# Swapping residues in a nanobody against a DUF1643 protein

The target was a bacterial protein containing a DUF1643 domain. Its modelled binding site combined loops with helical segments and a little strand, offering both polar groups and hydrophobic side chains.

Target sequence: MIQTAIISDCQQYRYELRRVWDDTKPLALFIGLNPSTADAETDDNTSRVCINYAKRWGYGGLLLGNLFAFRSTDQSALYTASDPVGSDNDAWLRRLQAEAAIVICAWSATGSYRNRDKAVLGFLHNPHCLTKLKSGYPGHPLYKSADLQPVPYER

Starting nanobody sequence: EVQLVESGGGVVQPGRSLRLSCAASGFNLSLDDMHWVRQAPGKGLEWIGNITMIGITDYNPSLKSLVTISRDDSTNTLYLQMNSLRAEDTAIYYCARISGWFHDLGYWGKGTLVTVSS

Predicted starting complex, target first:
């Protein structure tokens, strides 16, 4: 079983969370807004829900990336950070997409901050989401039906 | 100290409307994404919807309930308007400030019980 995370040397950015429970099966990538409290050893509610969806869909692992790599337990800190994206984040998202069999967008309307969702969508191939919100943004996985299936996400 | 207090619950007949309130203190509602979540008896938590700091509202597309989220910045109060209530809407309703959007470290109220029965 693989249970790792890629965190910057300064500890302020998390570029990747990785969980692999069956290395004979493909990986699913979820892209959220910004990192939660999960790290190499500890899952949070978001990572657990994403793992459960990936298992239900028949994937063997989860990759979790974010529009903004800046680690924060306080959303207001995201808006005051000088570099909420992180200098390596686009490179990591491209690598994660290349490794994944499916990409699930899950950042809601807040992902439009600094046009970040548009920048990432510009290099994603065949993105999906769990739900398309009325606003047109892709919904977060928490507190939703366990039976949701990925659907293509159109800009 | 951050505090969220829900009110307005109670017993209502099917087909009626109800407005729930969530009074916030210790922070400014307009500077955070605010959520409504409910839990029916014997069920898990279900996301109802949110209002973002810039006023965009979104709702769970799988939810059949007729709901509207709004807020009043002058009274620092979040609202959930529920119309055409059904027995399936019986639940404890929570307002929540979910810090960082996808974090478990949010602040939750104690909830207010809505019972829809004839």
């Amino acid at each position: 079983m693989i249970q790792t995370a890629i965190i910057s040397d300064c500890q302020q950015y998390r570029y990747e969370l990785r969980r692999v429970w069956d290395d004979t099966k493909p990986l699913a990538l979820f892209i959220g807004l910004n990192p939660s409290t999960a790290d190499a050893e500890t899952d949070d509610n978001t990572s657990r829900v994403c793992i459960n969806y990936a298992k239900r869909w028949g994937y063997g692992g989860l990759l979790l990336g974010n529009l903004f790599a800046f680690r924060s337990t306080d959303q207001s800190a995201l808006y005051t950070a000088s570099d909420p994206v992180g200098s390596d984040n686009d490179a990591w998202l491209r690598r994660l997409q290349a490794e994944a069999a499916i990409v699930i967008c899950a950042w809601s309307a807040t992902g439009s901050y600094r046009n970040r969702d548009k920048a990432v969508l510009g290099f994603l191939h065949n993105p999906h989401c769990l739900t398309k919100l009325k606003s047109g943004y892709p919904g977060h996985p928490l507190y939703k039906s366990a039976d949701l299936q990925p659907v293509p996400y159109e800009r | 100290e951050v505090q969220l207090v829900e009110s307005g619950g109670g017993v209502v007949q099917p087909g009626r409307s109800l407005r729930l309130s969530c009074a916030a203190s210790g922070f400014n509602l307009s500077l955070d994404d605010m959520h409504w979540v409910r839990q029916a008896p014997g069920k898990g938590l279900e996301w109802i919807g949110n209002i973002t700091m810039i006023g965009i509202t979104d709702y769970n597309p799988s939810l059949k309930s007729l709901v509207t989220i709004s807020r009043d910045d002058s009274t620092n109060t979040l609202y959930l308007q529920m119309n055409s209530l059904r027995a399936e809407d019986t639940a404890i309703y929570y307002c929540a400030r979910i810090s960082g959007w996808f974090h478990d470290l949010g602040y939750w109220g104690k909830g207010t019980l809505v019972t829809v029965s004839s």

All structures and outcomes were computed, with binding judged from predicted interfaces rather than measured. Numbering is sequential along each chain and follows no antibody scheme. Each variant was made from, and compared with, the best design so far, called the reference.

## Variant 1: D58S/S99T

With D58S in CDR2 and S99T in CDR3, binding was predicted to be compromised. The binder's Asp58 had rested against target Leu133 and hydrogen-bonded to Lys134 and Ser135, while its Ser99 had bonded to the backbone of target Thr73. The variant could not be placed reliably, so its contacts were unknown, and neither swap could be blamed alone. Both were dropped.

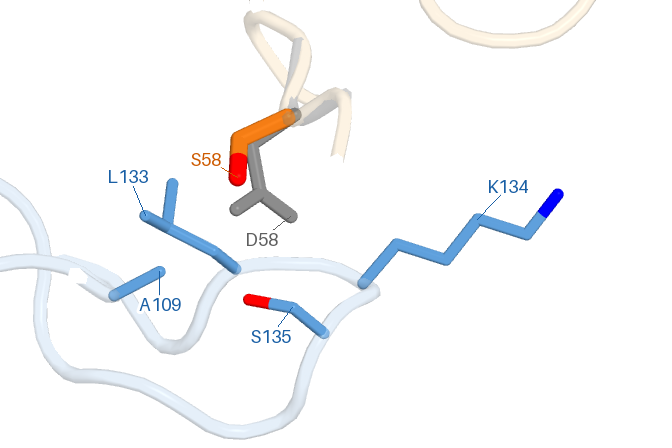
D58S is shown with the variant laid onto the earlier design's pose, the old side chain gray, the new one orange, and target Leu133, Lys134 and Ser135 blue. The close-ups each come from a single predicted structure, whose polar contacts are dashed; the description keeps to bonds found in a majority of the models.

## Variant 2: M53V/H103G

M53V in CDR2 with H103G in CDR3 gave a predicted improvement. Val53 kept methionine's contact with target Tyr79. His103 had lain against target Thr73, whereas Gly103 made a backbone hydrogen bond to target Thr46. Elsewhere, binder Asp32 and Trp47 gained hydrogen bonds to target Ser76 and His140, respectively. Glycine may have let the loop settle differently, although the swaps were not tested separately. Both entered the reference.

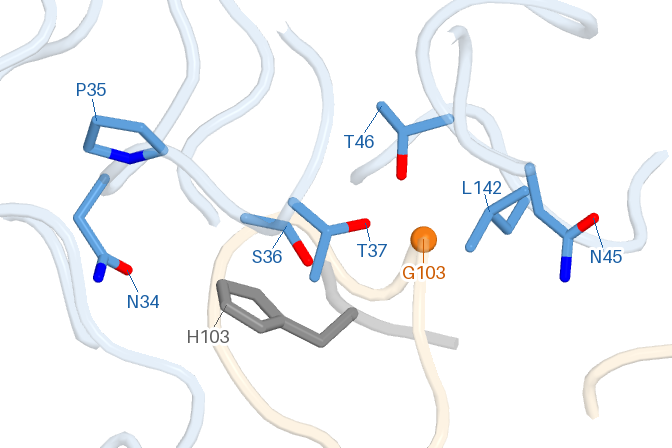
H103G is shown with target Asn34, Asn45 and Thr46.

## Variant 3: S99L

S99L in CDR3 was computed to be a large regression. Ser99 had nestled against target Thr73 and hydrogen-bonded to its backbone; with leucine, no dependable pose emerged. A bulky hydrocarbon probably suited this polar spot poorly, and serine stayed.

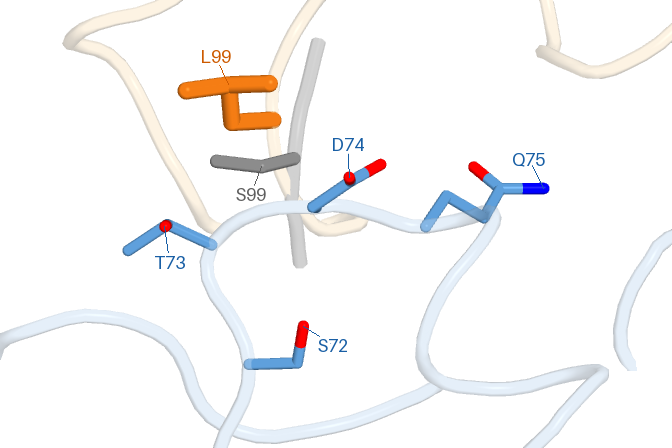
S99L is shown beside target Ser72, Thr73, Asp74 and Gln75.

## Variant 4: S99E

Carrying S99E, the nanobody was expected to bind less strongly. Glu99 still touched target Thr73 but lost the hydrogen bond. The salt bridge from binder Arg97 to target Asp74 also disappeared, as did the bond from binder Trp47 to target His140. A negative charge near Asp74 may have hurt, but together with leucine, this result suggested that size was the shared problem. Serine again stayed.

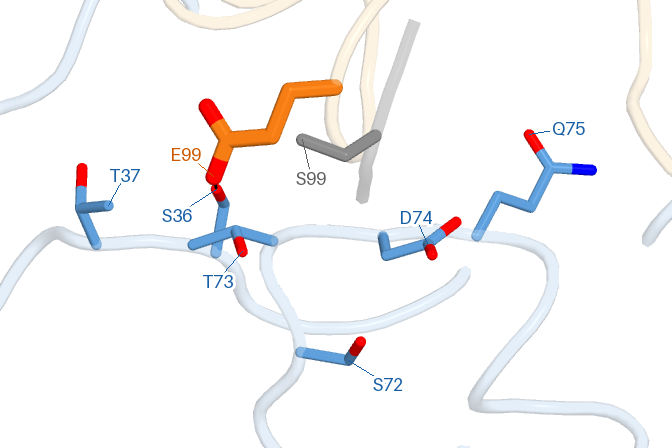
S99E is shown with target Ser36, Thr73 and Asp74.

## Variant 5: D33Q

Following D33Q in CDR1, predicted binding was far worse than the reference's. Asp33 had hydrogen-bonded to target Gln75 and Thr110, linking separate helical segments. Glutamine is longer and neutral, and perhaps could not reproduce that geometry, though the modelled complex was too uncertain to tell. Aspartate was retained.

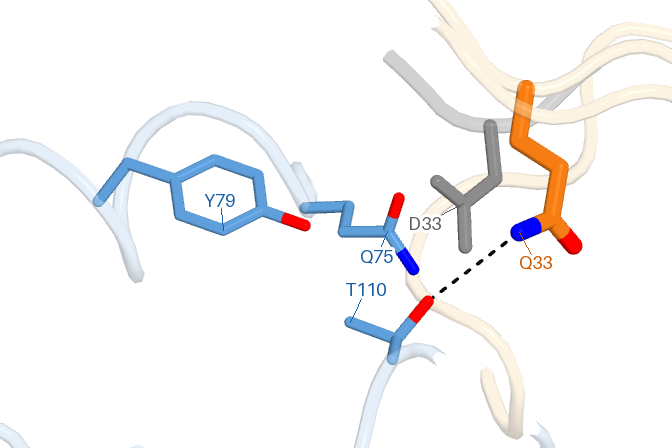
D33Q is shown with target Gln75, Tyr79 and Thr110.

## Variant 6: D32Y

With D32Y in CDR1, binding was predicted to improve. Asp32 had bonded to the backbone of target Ser76. Tyr32 lay along target Asp74, Gln75 and Ser76, hydrogen-bonding to Asp74 and Ser76, and its neighbour Asp33 gained a backbone bond to target Gln75. The ring probably helped by covering more surface while removing a negative charge near Asp74. The swap was kept, even though binder Arg97 lost its salt bridge and Trp47 its bond to target His140.

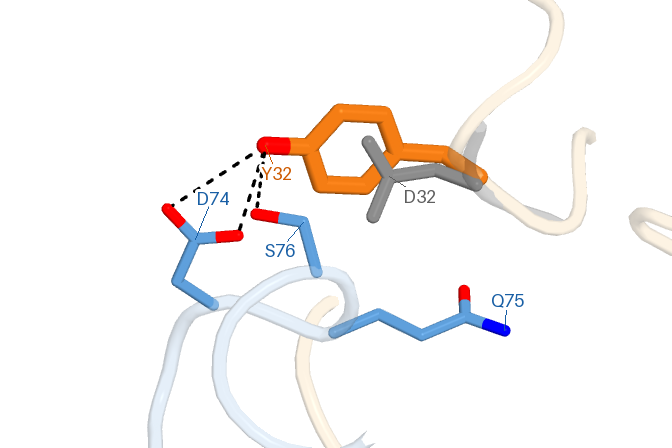
D32Y is shown beside target Asp74, Gln75 and Ser76.

## Variant 7: D58L

D58L in CDR2 brought a large predicted impairment. Asp58 had contacted target Leu133 and hydrogen-bonded to both the backbone and side chain of Ser135. Leucine has a similar branched shape, but its side chain cannot form hydrogen bonds, which may explain why the variant found no convincing placement. It was discarded.

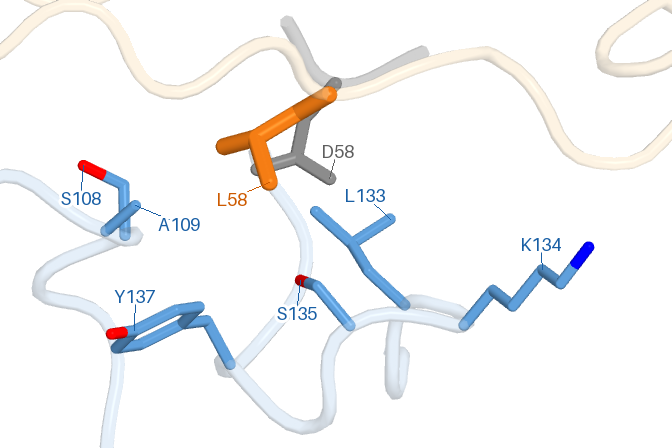
D58L is shown with target Leu133, Lys134, Ser135 and Tyr137.

## Variant 8: D58S/D104L

D58S in CDR2 with D104L in CDR3 was computed to fall far below the reference. Besides Asp58's bonds to target Ser135, this pair put at risk Asp104's hydrogen bonds to target Asn45 and its salt bridge with Arg48. No trustworthy pose remained to inspect. Losing either carboxylate could have mattered, and both aspartates stayed.

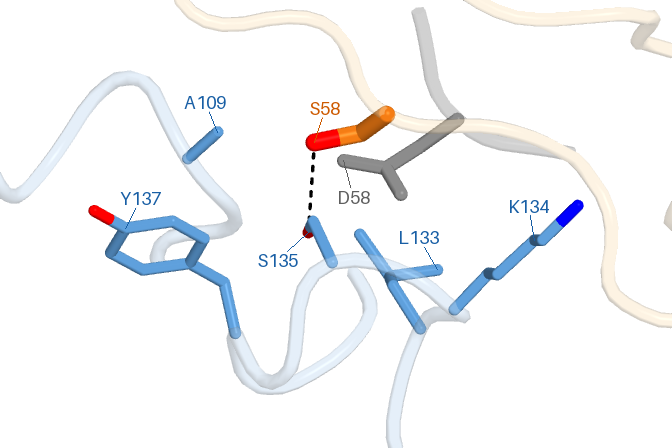
D58S is shown with target Leu133, Ser135 and Tyr137.

## Variant 9: T52V

Carrying T52V in CDR2, the nanobody was expected to bind more strongly. Thr52 had only grazed target Ala109 and Thr110, whereas Val52 sat against Ala109. Valine replaces threonine's hydroxyl with a methyl at nearly the same size, plausibly a better match for alanine. The swap was carried forward, although binder Ser99 lost its bond to target Thr73.

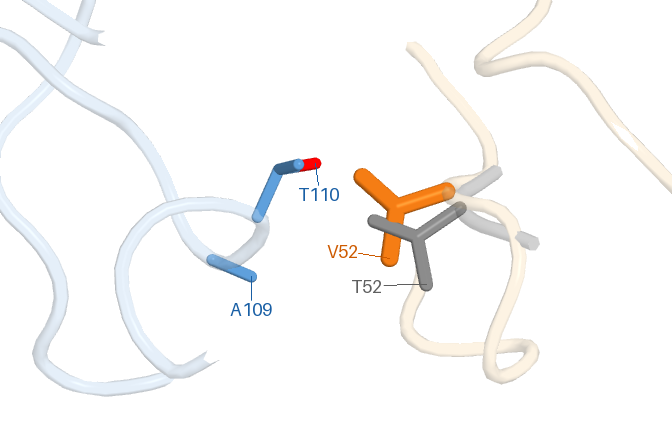
T52V is shown beside target Ala109 and Thr110.

## Variant 10: Y59Q

Following Y59Q in CDR2, modelled binding was better than the reference's. Both residues merely brushed target Leu133, so local contacts did not explain the result. Farther away, binder Phe102 gained contacts with target Leu33 and His140 and a backbone bond to Asn34, suggesting an indirect effect. Gln59 joined the reference.

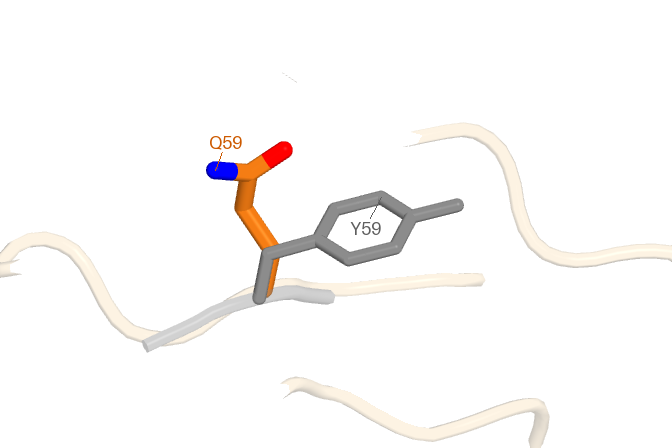
Y59Q is shown with no target residue close enough to be drawn.

## Variant 11: V52L/W101P

With V52L in CDR2 and W101P in CDR3, binding was predicted to be severely compromised. Leu52 preserved the contact with target Ala109. Trp101 had touched target Leu33, Asn34, Gln75, Leu78, Tyr79 and Thr110 and made a backbone hydrogen bond to Asn34; Pro101 only leaned on Asn34. Binder Tyr32 and Val53 also lost contacts. Proline restricts the backbone and lacks an amide hydrogen, so it may have distorted the loop, but the larger leucine could also have contributed. Neither was kept.

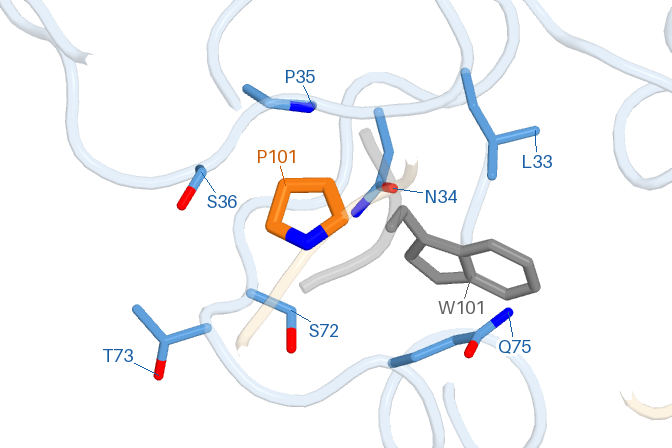
W101P is shown with target Leu33, Asn34 and Gln75.

## Variant 12: I54Q

I54Q in CDR2 was a predicted wash. Neither side chain made more than glancing contact with target Ser112, consistent with a peripheral position. Binder Trp101 gained some contacts while Phe102 lost some, and the reference kept isoleucine.

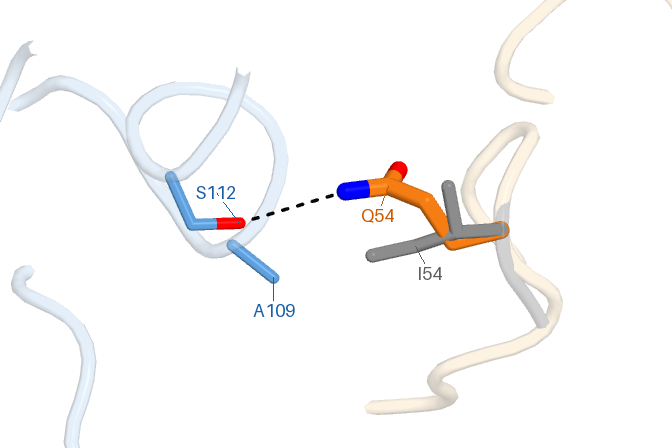
I54Q is shown with target Ala109 and Ser112.

## Variant 13: V53G

V53G in CDR2 was computed to be a regression. Valine, like methionine before it, had rested against target Tyr79, while glycine made no consistent target contact. Binder Phe102 also lost its contact with target Leu33 and a backbone bond to Asn34. The tyrosine ring apparently favored a hydrophobic partner, and valine stayed.

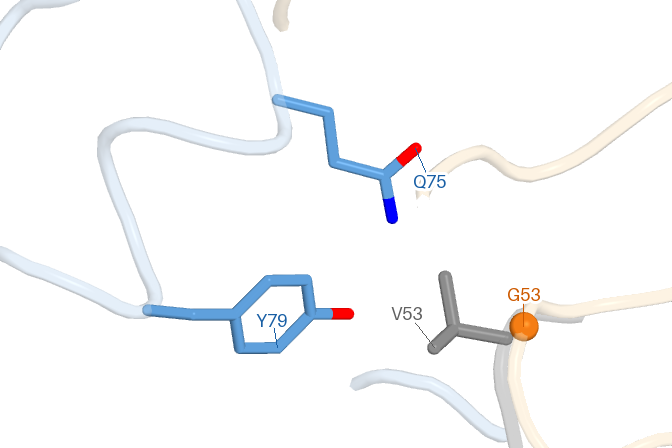
V53G is shown beside target Gln75 and Tyr79.

## Variant 14: I98A/W101G

Carrying I98A/W101G in CDR3, the nanobody was expected to bind more strongly. Ala98 scarcely reached target Gln75, which isoleucine had pressed against. Gly101 gave up tryptophan's broad packing but kept the backbone hydrogen bond to target Asn34, while binder Phe102 lost a backbone bond to that residue.

These losses did not explain the gain. Smaller side chains may have relieved crowding, and the contrast with the proline variant suggested that backbone freedom mattered more than bulk at position 101. Neither swap was isolated, and both were carried forward.

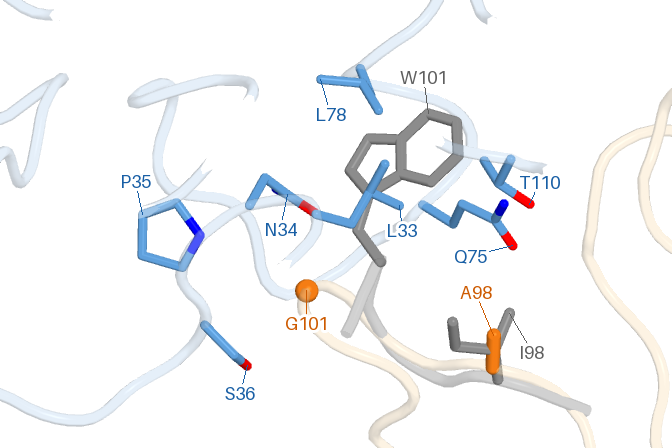
W101G and I98A are shown with target Leu33, Asn34, Gln75 and Leu78.

## Variant 15: D33H/G100Q

Following D33H in CDR1 and G100Q in CDR3, predicted binding was far worse than the reference's. His33 still hydrogen-bonded to target Gln75 and Thr110 and added Tyr79, but lost its backbone bond to Gln75. Gly100 had skimmed the target surface, whereas Gln100 touched target Thr73 and made a backbone bond to Asn34. The added contacts did not account for the outcome; lost charge or loop crowding might have. Both swaps were dropped.

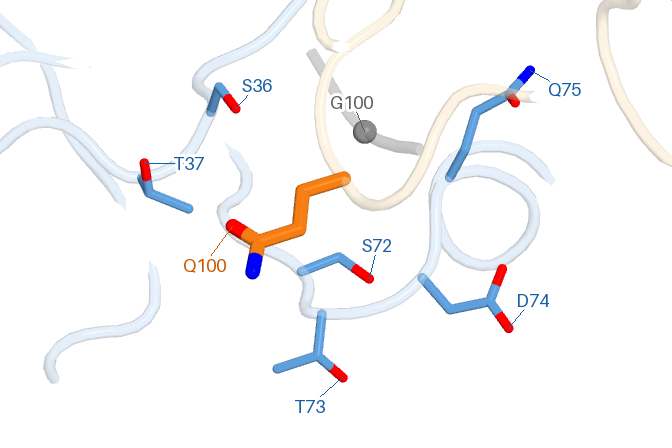
G100Q is shown with target Ser36, Thr73, Asp74 and Gln75.

## Variant 16: F102V

With F102V in CDR3, predicted binding was essentially untouched. Phe102 had contacted target Gly32, Thr46, Leu64, Ala106 and Pro141, with backbone bonds to Asn34 and Thr46. Val102 lacked those bonds and lay against target Gly32, Leu33, Trp107 and His140. This alternative packing may have compensated, and the reference kept phenylalanine.

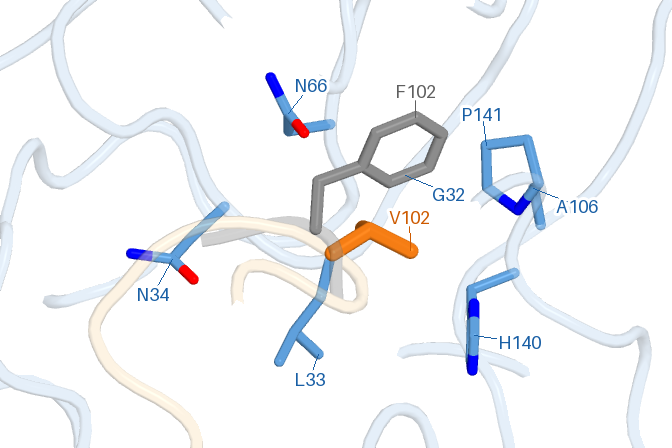
F102V is shown with target Gly32, Leu33, Ala106, His140 and Pro141.

## The resulting design

The best design was variant 14, which carried D32Y/T52V/M53V/Y59Q/I98A/W101G/H103G. It ranked far above the start, and its interface was predicted with confidence.

Final sequence: EVQLVESGGGVVQPGRSLRLSCAASGFNLSLYDMHWVRQAPGKGLEWIGNIVVIGITDQNPSLKSLVTISRDDSTNTLYLQMNSLRAEDTAIYYCARASGGFGDLGYWGKGTLVTVSS

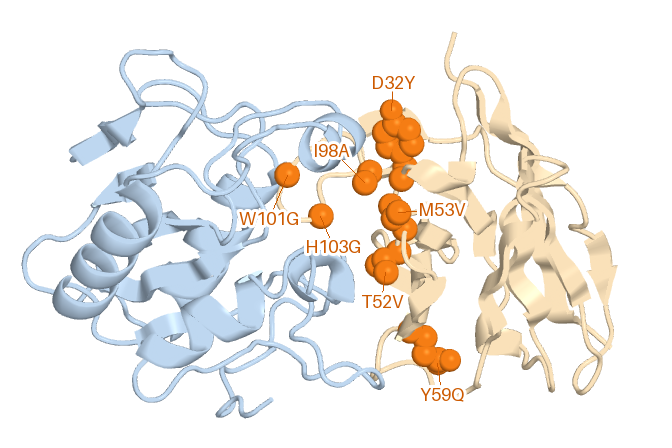
The whole final complex is shown with the target pale blue, the binder pale orange, and side chains that differ from the start as orange spheres.

## What this target wants from a binder

The predictions favored short acidic side chains at binder positions 33 and 58, the first bonding to target Gln75 and Thr110, the second to target Lys134 and Ser135. They preferred tyrosine at binder position 32, along target Asp74 to Ser76, and compact hydrophobic valines at 52 and 53, against target Ala109 and Tyr79. Glutamine was favored at binder position 59 for unclear reasons. The binder's Leu45, Trp47, Leu105 and Trp108 gathered around target Tyr143, although no swap tested them.

In CDR3, the predictions favored small residues from 98 to 101 and at 103, with a hydrophobic phenylalanine or valine at 102. In the best design, this loop used its backbone to hydrogen-bond to target Asn34, Thr46 and Gln75.

The predictions argued against replacing binder Asp33 or Asp58, enlarging Ser99, or removing the side chain at 53. Leucine at 52 or 104, glutamine at 100 and proline at 101 were also suspect, though each appeared only alongside another swap.